The target is a VOC domain-containing protein from a mine drainage metagenome, and the sequence here may be just one domain of it. The site is made mostly of helices and loops, with arginines and aspartates set among hydrophobic side chains.

Target sequence: MNATSAMTLTRLVLGVSDIEISERFYRDVLGLPTQRSGDTVTVRWPAFTLELHERPPSDRGKFSFGFQVGAAADVDLWAQRLRAARADIVSGPATHGSSRSLFCVDPDNYEIEIFFAG

Starting minibinder, 80 residues: GRRARRAERKKPFRKDENPENYPEVDDPELQEAARRKDELYRQYNEVEDEDEAERIYREIRKAQRDLIRAFSEAKERAAQ

This is the structural model for those sequences.
């Protein structure tokens, strides 16, 4: 058993100011599978869940998280998709060694990294 | 507590972007929402007064939400 196997991070919960707009962003702009239940939106992967709850955002969106993609070129495809949706890319795409990444913001200014780890 | 960061992201206007990266939008409501957001960013980048910048920034946040709704609705219309 290695140091990371005793406890696994599988859920992140964030406050958002307008659950309908957040649902639209994650579903339609990012193309992620979302499920709405009342004032909650969930985005679910096999081993991880992002939950959005309608309440004041923490730290006014200073919190950041990332989505890993499988190739450096995929970062550029995501930039193209975000630009088509007129989403705000705040940094990149840029290459750092063998990795490539961009940062955009969601409706509450949470910074989202989309990255290839190299 | 009103010391929120400005929308000071260093991309006031996407100057380094090829216009082909911004495909034409046939949906009139999405087109107008995008135009309005772009105009607000232009104003934000030109303003020097801190209080006016904060006011414009709040309008940018509203415009972004309107644009997300317009994009979602345009996508729904295109799928029908």
């Amino acid at each position: 058993m290695n140091a990371t196997s005793a406890m696994t991070l599988t859920r992140l919960v964030l406050g958002v100011s307008d659950i309908e707009i957040s649902e639209r962003f994650y579903r339609d702009v990012l193309g992620l599978p979302t499920q709405r239940s009342g004032d909650t939106v969930t985005v679910r992967w096999p081993a991880f869940t992002l939950e959005l709850h309608e309440r004041p955002p923490s730290d006014r969106g200073k919190f950041s998280f990332g989505f890993q993609v499988g190739a450096a070129a995929d970062v550029d495809l995501w930039a193209q998709r975000l630009r088509a949706a007129r989403a705000d890319i705040v940094s990149g795409p840029a290459t750092h060694g063998s990795s490539r990444s961009l940062f955009c913001v969601d409706p509450d200014n949470y910074e989202i990294e989309i990255f290839f780890a190299g | 507590g009103r010391r929120a960061r400005r929308a000071e992201r260093k991309k006031p206007f996407r100057k380094d972007e090829n216009p082909e990266n911004y495909p034409e939008v046939d949906d009139p409501e999405l087109q107008e929402a995008a135009r309005r957001k772009d105009e607000l960013y232009r104003q934000y980048n030109e303003v020097e007064d801190e209080d006016e910048a904060e006011r414009i920034y709040r309008e940018i946040r509203k415009a972004q939400r309107d644009l997300i709704r317009a994009f979602s609705e345009a996508k729904e219309r295109a799928a029908q």

The binder's third helix lies along the target from Ile21 to Val29, while its second helix and a loop meet the target from Arg83 to Asp88. All structures and binding outcomes here are predictions, with no measured affinities behind them. Each mutant is compared with the reference, the best design so far.

## Mutant 1

What does Lys37→His do in the binder's second helix?

Result: Predicted binding is essentially unchanged, and the reference stays. Lysine forms a salt bridge with target Asp88 and a hydrogen bond to the backbone of target Arg86, whereas histidine simply rests against Arg86. Binder Arg69 also loses its salt bridge to target Glu20, but a new one between binder Asp38 and target Arg86 may compensate.

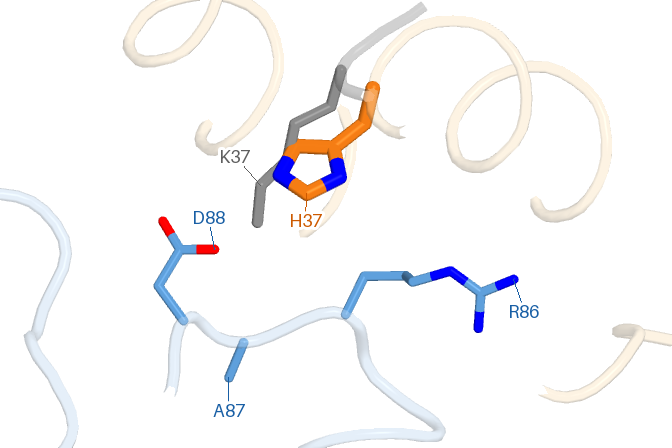
Lys37→His, with the old side chain in gray, the new one in orange, and target Arg86, Ala87 and Asp88 in blue. Each close-up shows one of several predicted models, with close polar atoms joined by dashes; the discussion ignores those that don't recur across predictions.

## Mutant 2

How does Ser72→Gly fare in the third helix?

Result: The swap is computed to be unfavorable and is dropped. Serine hydrogen-bonds to target Arg24, Arg27 and Asp28. Glycine only grazes Arg24 and Asp28, and the binder shifts. The missing hydroxyl is a likely cause, and glycine's flexibility may also loosen the helix.

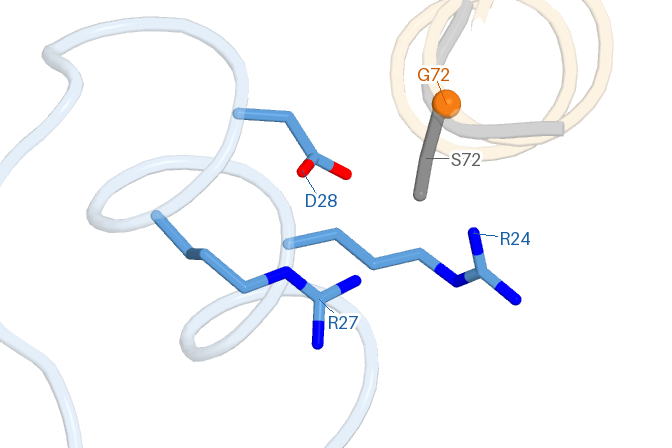
Ser72→Gly beside target Arg24, Arg27 and Asp28.

## Mutant 3

One position along, what comes of Glu73→Met?

Result: Predicted binding stays about level, so the swap is not kept. Both side chains merely brush target Arg24, which suggests a peripheral position. Binder Arg61 gains hydrogen bonds to target Asn109 and the backbone of target Asp106, without evident benefit.

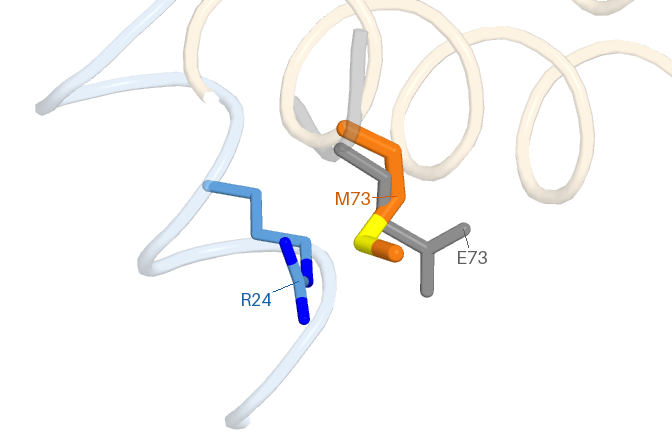
Glu73→Met beside target Arg24.

## Mutant 4

What happens with Tyr22→Asp + Tyr41→Phe, in the binder's loop and second helix?

Result: Predicted binding is greatly reduced, and both swaps are dropped. In the reference, Tyr22 lies against target Arg83 and Arg86, and Tyr41 hydrogen-bonds to target Asp88. The mutant, lacking the first ring and the second hydroxyl, cannot be placed reliably on the target. This pair alone cannot tell us which loss matters.

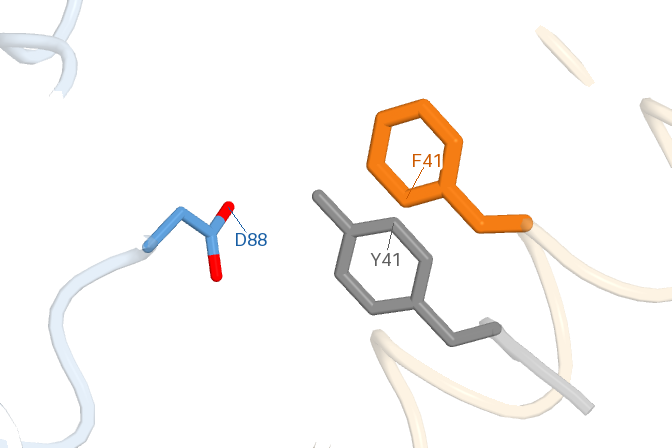
Tyr41→Phe near target Asp88, with the mutant laid onto the reference pose.

## Mutant 5

What follows from reversing a loop charge with Lys10→Glu?

Result: The swap is computed to be roughly neutral and is left behind. Lysine has no lasting contact with the target, and glutamate only just reaches target Lys62, probably too fleetingly for the opposite charges to help.

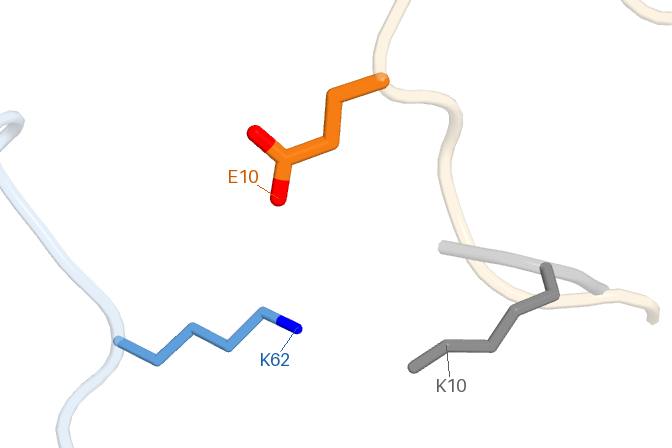
Lys10→Glu near target Lys62, with the reference laid onto the mutant's pose.

## Mutant 6

How does the binder respond to Tyr22→Lys + Glu76→Asn, in the loop and third helix?

Result: The pair is computed to be strongly unfavorable and is discarded. In the reference, Tyr22 rests on target Arg83 and Arg86, and Glu76 forms a salt bridge with target Arg27. No dependable bound arrangement emerges for the mutant. Lysine may repel the arginines, and neutral asparagine cannot make a salt bridge, but the effects cannot be separated.

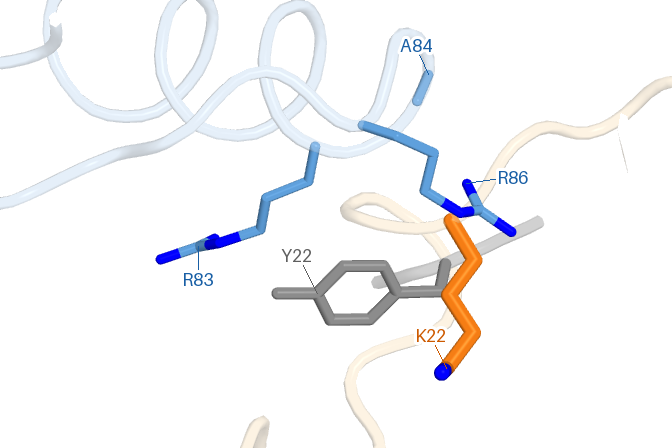
Tyr22→Lys near target Arg83, Ala84 and Arg86, with the mutant laid onto the reference pose.

## Mutant 7

What would you expect from Lys11→Phe, in the loop?

Result: Predicted binding is sharply reduced, so lysine stays. It makes only glancing contact with target Val90, yet with phenylalanine the binder's placement becomes uncertain. The contacts do not explain so large an effect.

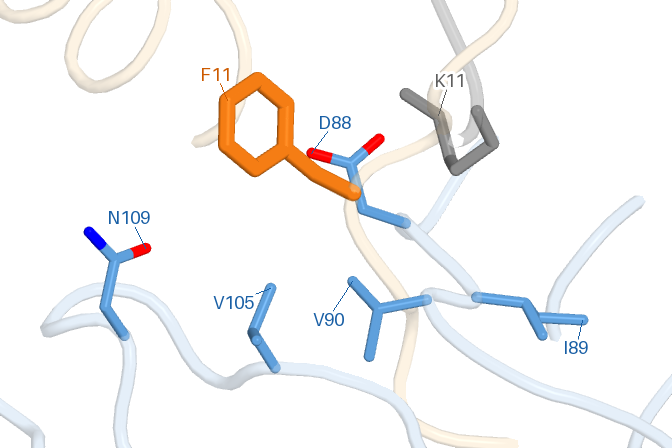
Lys11→Phe near target Asp88, Ile89 and Val90, with the mutant laid onto the reference pose.

## Mutant 8

What does Tyr41→Phe do by itself?

Result: It is computed to be strongly unfavorable and is not kept. Phenylalanine retains the ring but lacks the hydroxyl that bonds to target Asp88, and again no reliable complex emerges. That hydrogen bond therefore appears to be an anchor. This swap could account for mutant 4 unaided, leaving the role of binder Tyr22 unsettled.

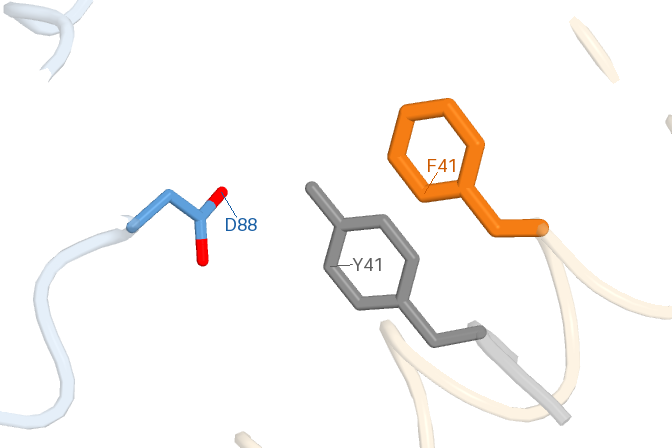
Tyr41→Phe and target Asp88, with the mutant laid onto the reference pose.

## Mutant 9

Back in the third helix, where does Phe71→Ile lead?

Result: Predicted binding is greatly reduced, and the reference stands. Phenylalanine spans target Val29 and Ala85, while isoleucine reaches only Ala85. As the binder shifts, its Pro23 lets go of target Ala84 and Arg86, and its Arg69 loses the salt bridge to target Glu20. Binder Phe13 and Tyr22 pick up packing on target Arg86 and Ala84, respectively. The patch seems to need the ring's reach and shape as well as its hydrophobicity.

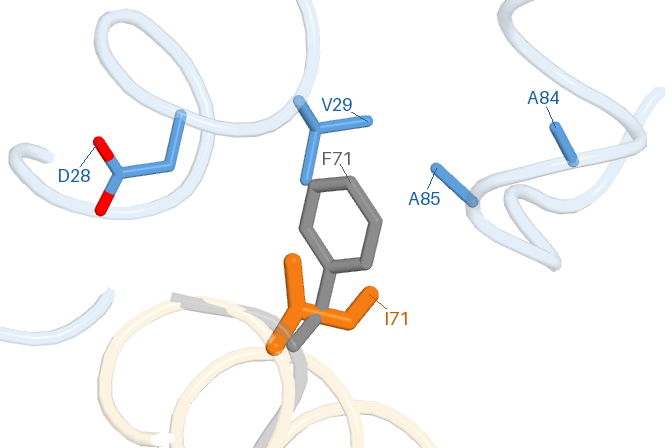
Phe71→Ile among target Asp28, Val29, Ala84 and Ala85.

## Mutant 10

What is the effect of Asn18→Pro in the binder's loop?

Result: Predicted binding is improved, and this mutant becomes the reference. Neither residue holds a contact with the target. Elsewhere, binder Arg61 settles against target Asn109, while binder Pro23 gives up its packing on target Ala84 and its backbone hydrogen bond to target Arg86. Proline restricts the backbone and may favor a useful loop shape, though the contacts offer no clear explanation.

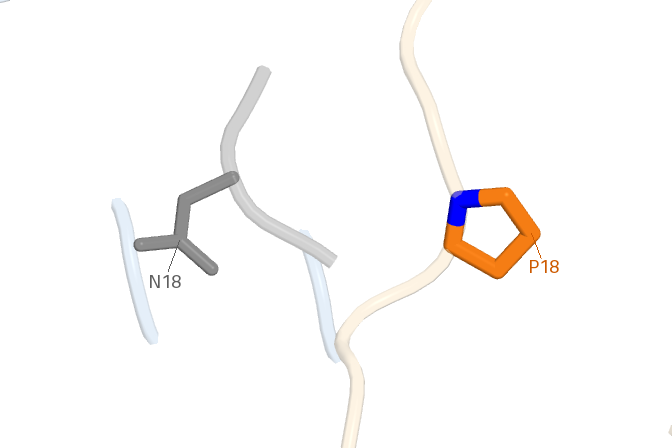
Asn18→Pro, with the earlier binder laid onto the mutant's pose.

## Mutant 11

And Glu20→Pro, in the same binder loop?

Result: This swap is computed to be unfavorable, so the reference keeps its glutamate. Neither side chain engages the target steadily, so any effect is presumably indirect, perhaps through the shape of the loop.

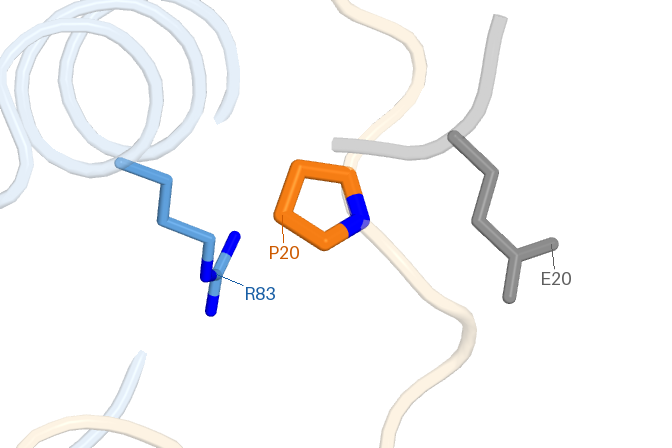
Binder Glu20→Pro near target Arg83, with the reference laid onto the mutant's pose.

## Mutant 12

How does Asp16→Pro, also in the loop, compare?

Result: Predicted binding is about the same, and the swap is set aside. Aspartate skims target Ile89, whereas proline sits against target Asp88 in a shifted complex. Binder Arg14 gains a salt bridge to target Glu111, and binder Glu17 gains one to target Arg83 plus a backbone hydrogen bond with target Ile89. Binder Arg69 comes off target Arg24. Added contacts need not mean better predicted binding.

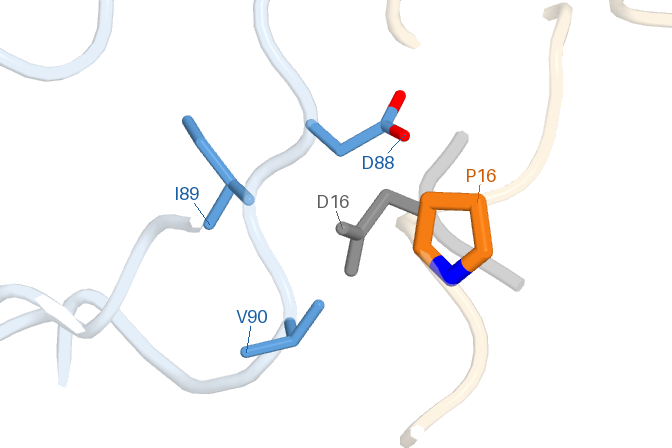
Asp16→Pro near target Asp88, Ile89 and Val90, with the reference laid onto the mutant's pose.

## Mutant 13

What about Glu20→Pro + Leu67→Val, in the binder's loop and third helix?

Result: The pair is computed to be favorable, and both swaps join Pro18 in the reference. Binder position 20 still has no stable target contact, and valine, like leucine, lies against target Arg86. The binder shifts, bringing its Lys75 against target Asp28 and taking its Arg69 out of packing with target Arg24. Only valine distinguishes this design from mutant 11, so it helps when Pro20 is present, perhaps because a smaller side chain lets the helix reseat. Its effect without Pro20 is untested.

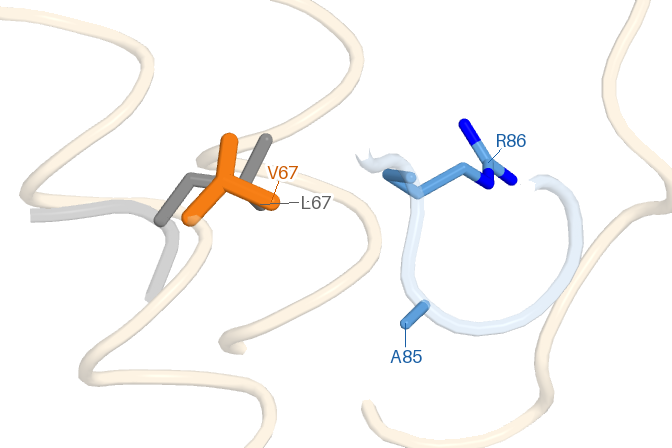
Leu67→Val beside target Ala85 and Arg86.

## Mutant 14

What do the loop swaps Arg2→Lys + Lys11→Arg bring?

Result: Predicted binding is effectively unchanged, and neither is adopted. Both positions stay positive and have no persistent target contact, while binder Lys75 loses its packing on target Asp28. Together with mutant 7, this hints that position 11 accepts a flexible, charged side chain more readily than an aromatic one.

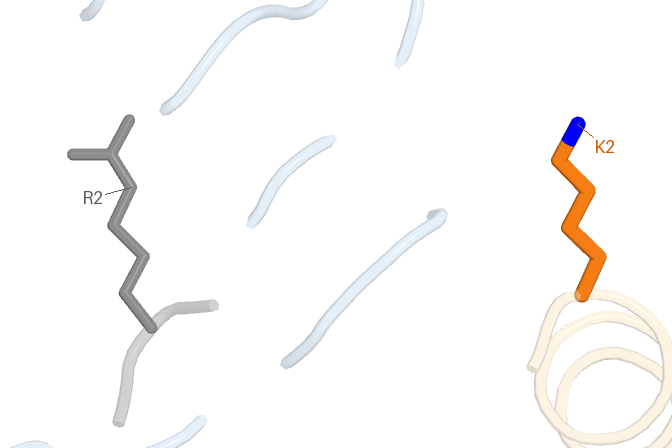
Arg2→Lys, with the reference laid onto the mutant's pose.

## Mutant 15

How does the loop take the charge reversal Lys15→Glu?

Result: The swap is computed to be about neutral, and the reference stays. Neither residue has a regular partner on the target, which probably explains why the charge matters little.

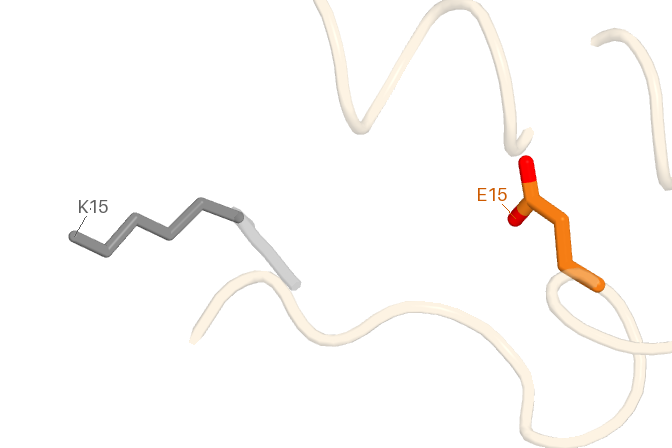
Lys15→Glu, with the reference laid onto the mutant's pose.

## Mutant 16

What happens when Val25→Phe enlarges a loop side chain?

Result: Predicted binding hardly changes, so valine is retained. Valine lightly touches target Ala84 and Arg86, while Phe25 presses against both and target Arg83, adding a backbone hydrogen bond to Arg86. The binder moves, its Pro19 meeting target Ala84 and its Tyr22 meeting target Gln80 and Arg81. Binder Arg61 loses its hydrogen bond to the backbone of target Pro107, so gains and losses may cancel.

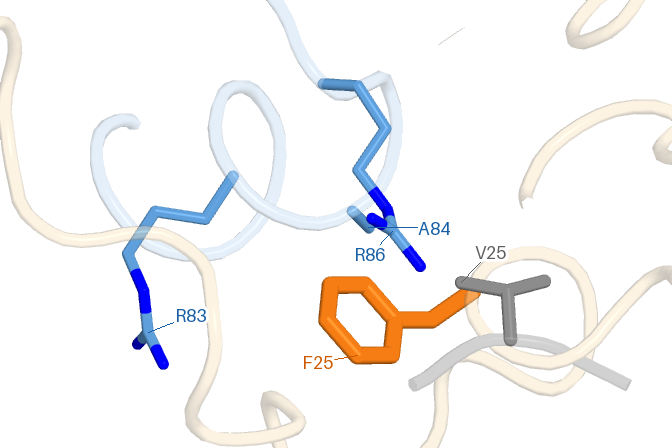
Val25→Phe beside target Arg83, Ala84 and Arg86.

## What this target wants

The best design overall is mutant 13, carrying Asn18→Pro + Glu20→Pro + Leu67→Val. Its predicted binding is improved over the start, and its interface is modelled with confidence.

Final sequence: GRRARRAERKKPFRKDEPPPNYPEVDDPELQEAARRKDELYRQYNEVEDEDEAERIYREIRKAQRDVIRAFSEAKERAAQ

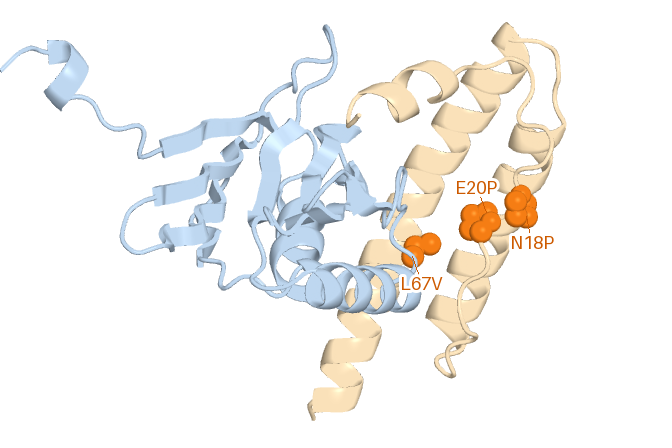
The final complex, with the target in pale blue, the binder in pale orange and the side chains that differ from the start as orange spheres.

Single swaps give the clearest evidence for three interface positions on the binder. The predictions favor tyrosine at 41, offering a hydroxyl to target Asp88; an aromatic ring at 71, spanning target Val29 and Ala85; and a small hydrogen-bonding serine at 72, among target Arg24, Arg27 and Asp28.

Other contacts are modelled but less well tested. Hydrophobic binder Ile68 covers target Ile21, Arg24, Phe25 and Pro107, while binder Tyr22, Ala34 and Val67 surround target Arg86. Binder Lys37, Arg65 and Glu76 pair with the opposite charges of target Asp88, Asp108 and Arg27, respectively, although histidine is tolerated at 37. Binder Tyr57 and Arg61 hydrogen-bond to target Asn109.

The predictions also favor proline at binder position 18, and valine at 67 together with proline at 20. They disfavor Pro20 without that valine, phenylalanine at 11 or 41, isoleucine at 71, glycine at 72, and both paired swaps that replace Tyr22. They show little reward for reversing the outlying charges at 10 and 15 or for simply adding loop contacts.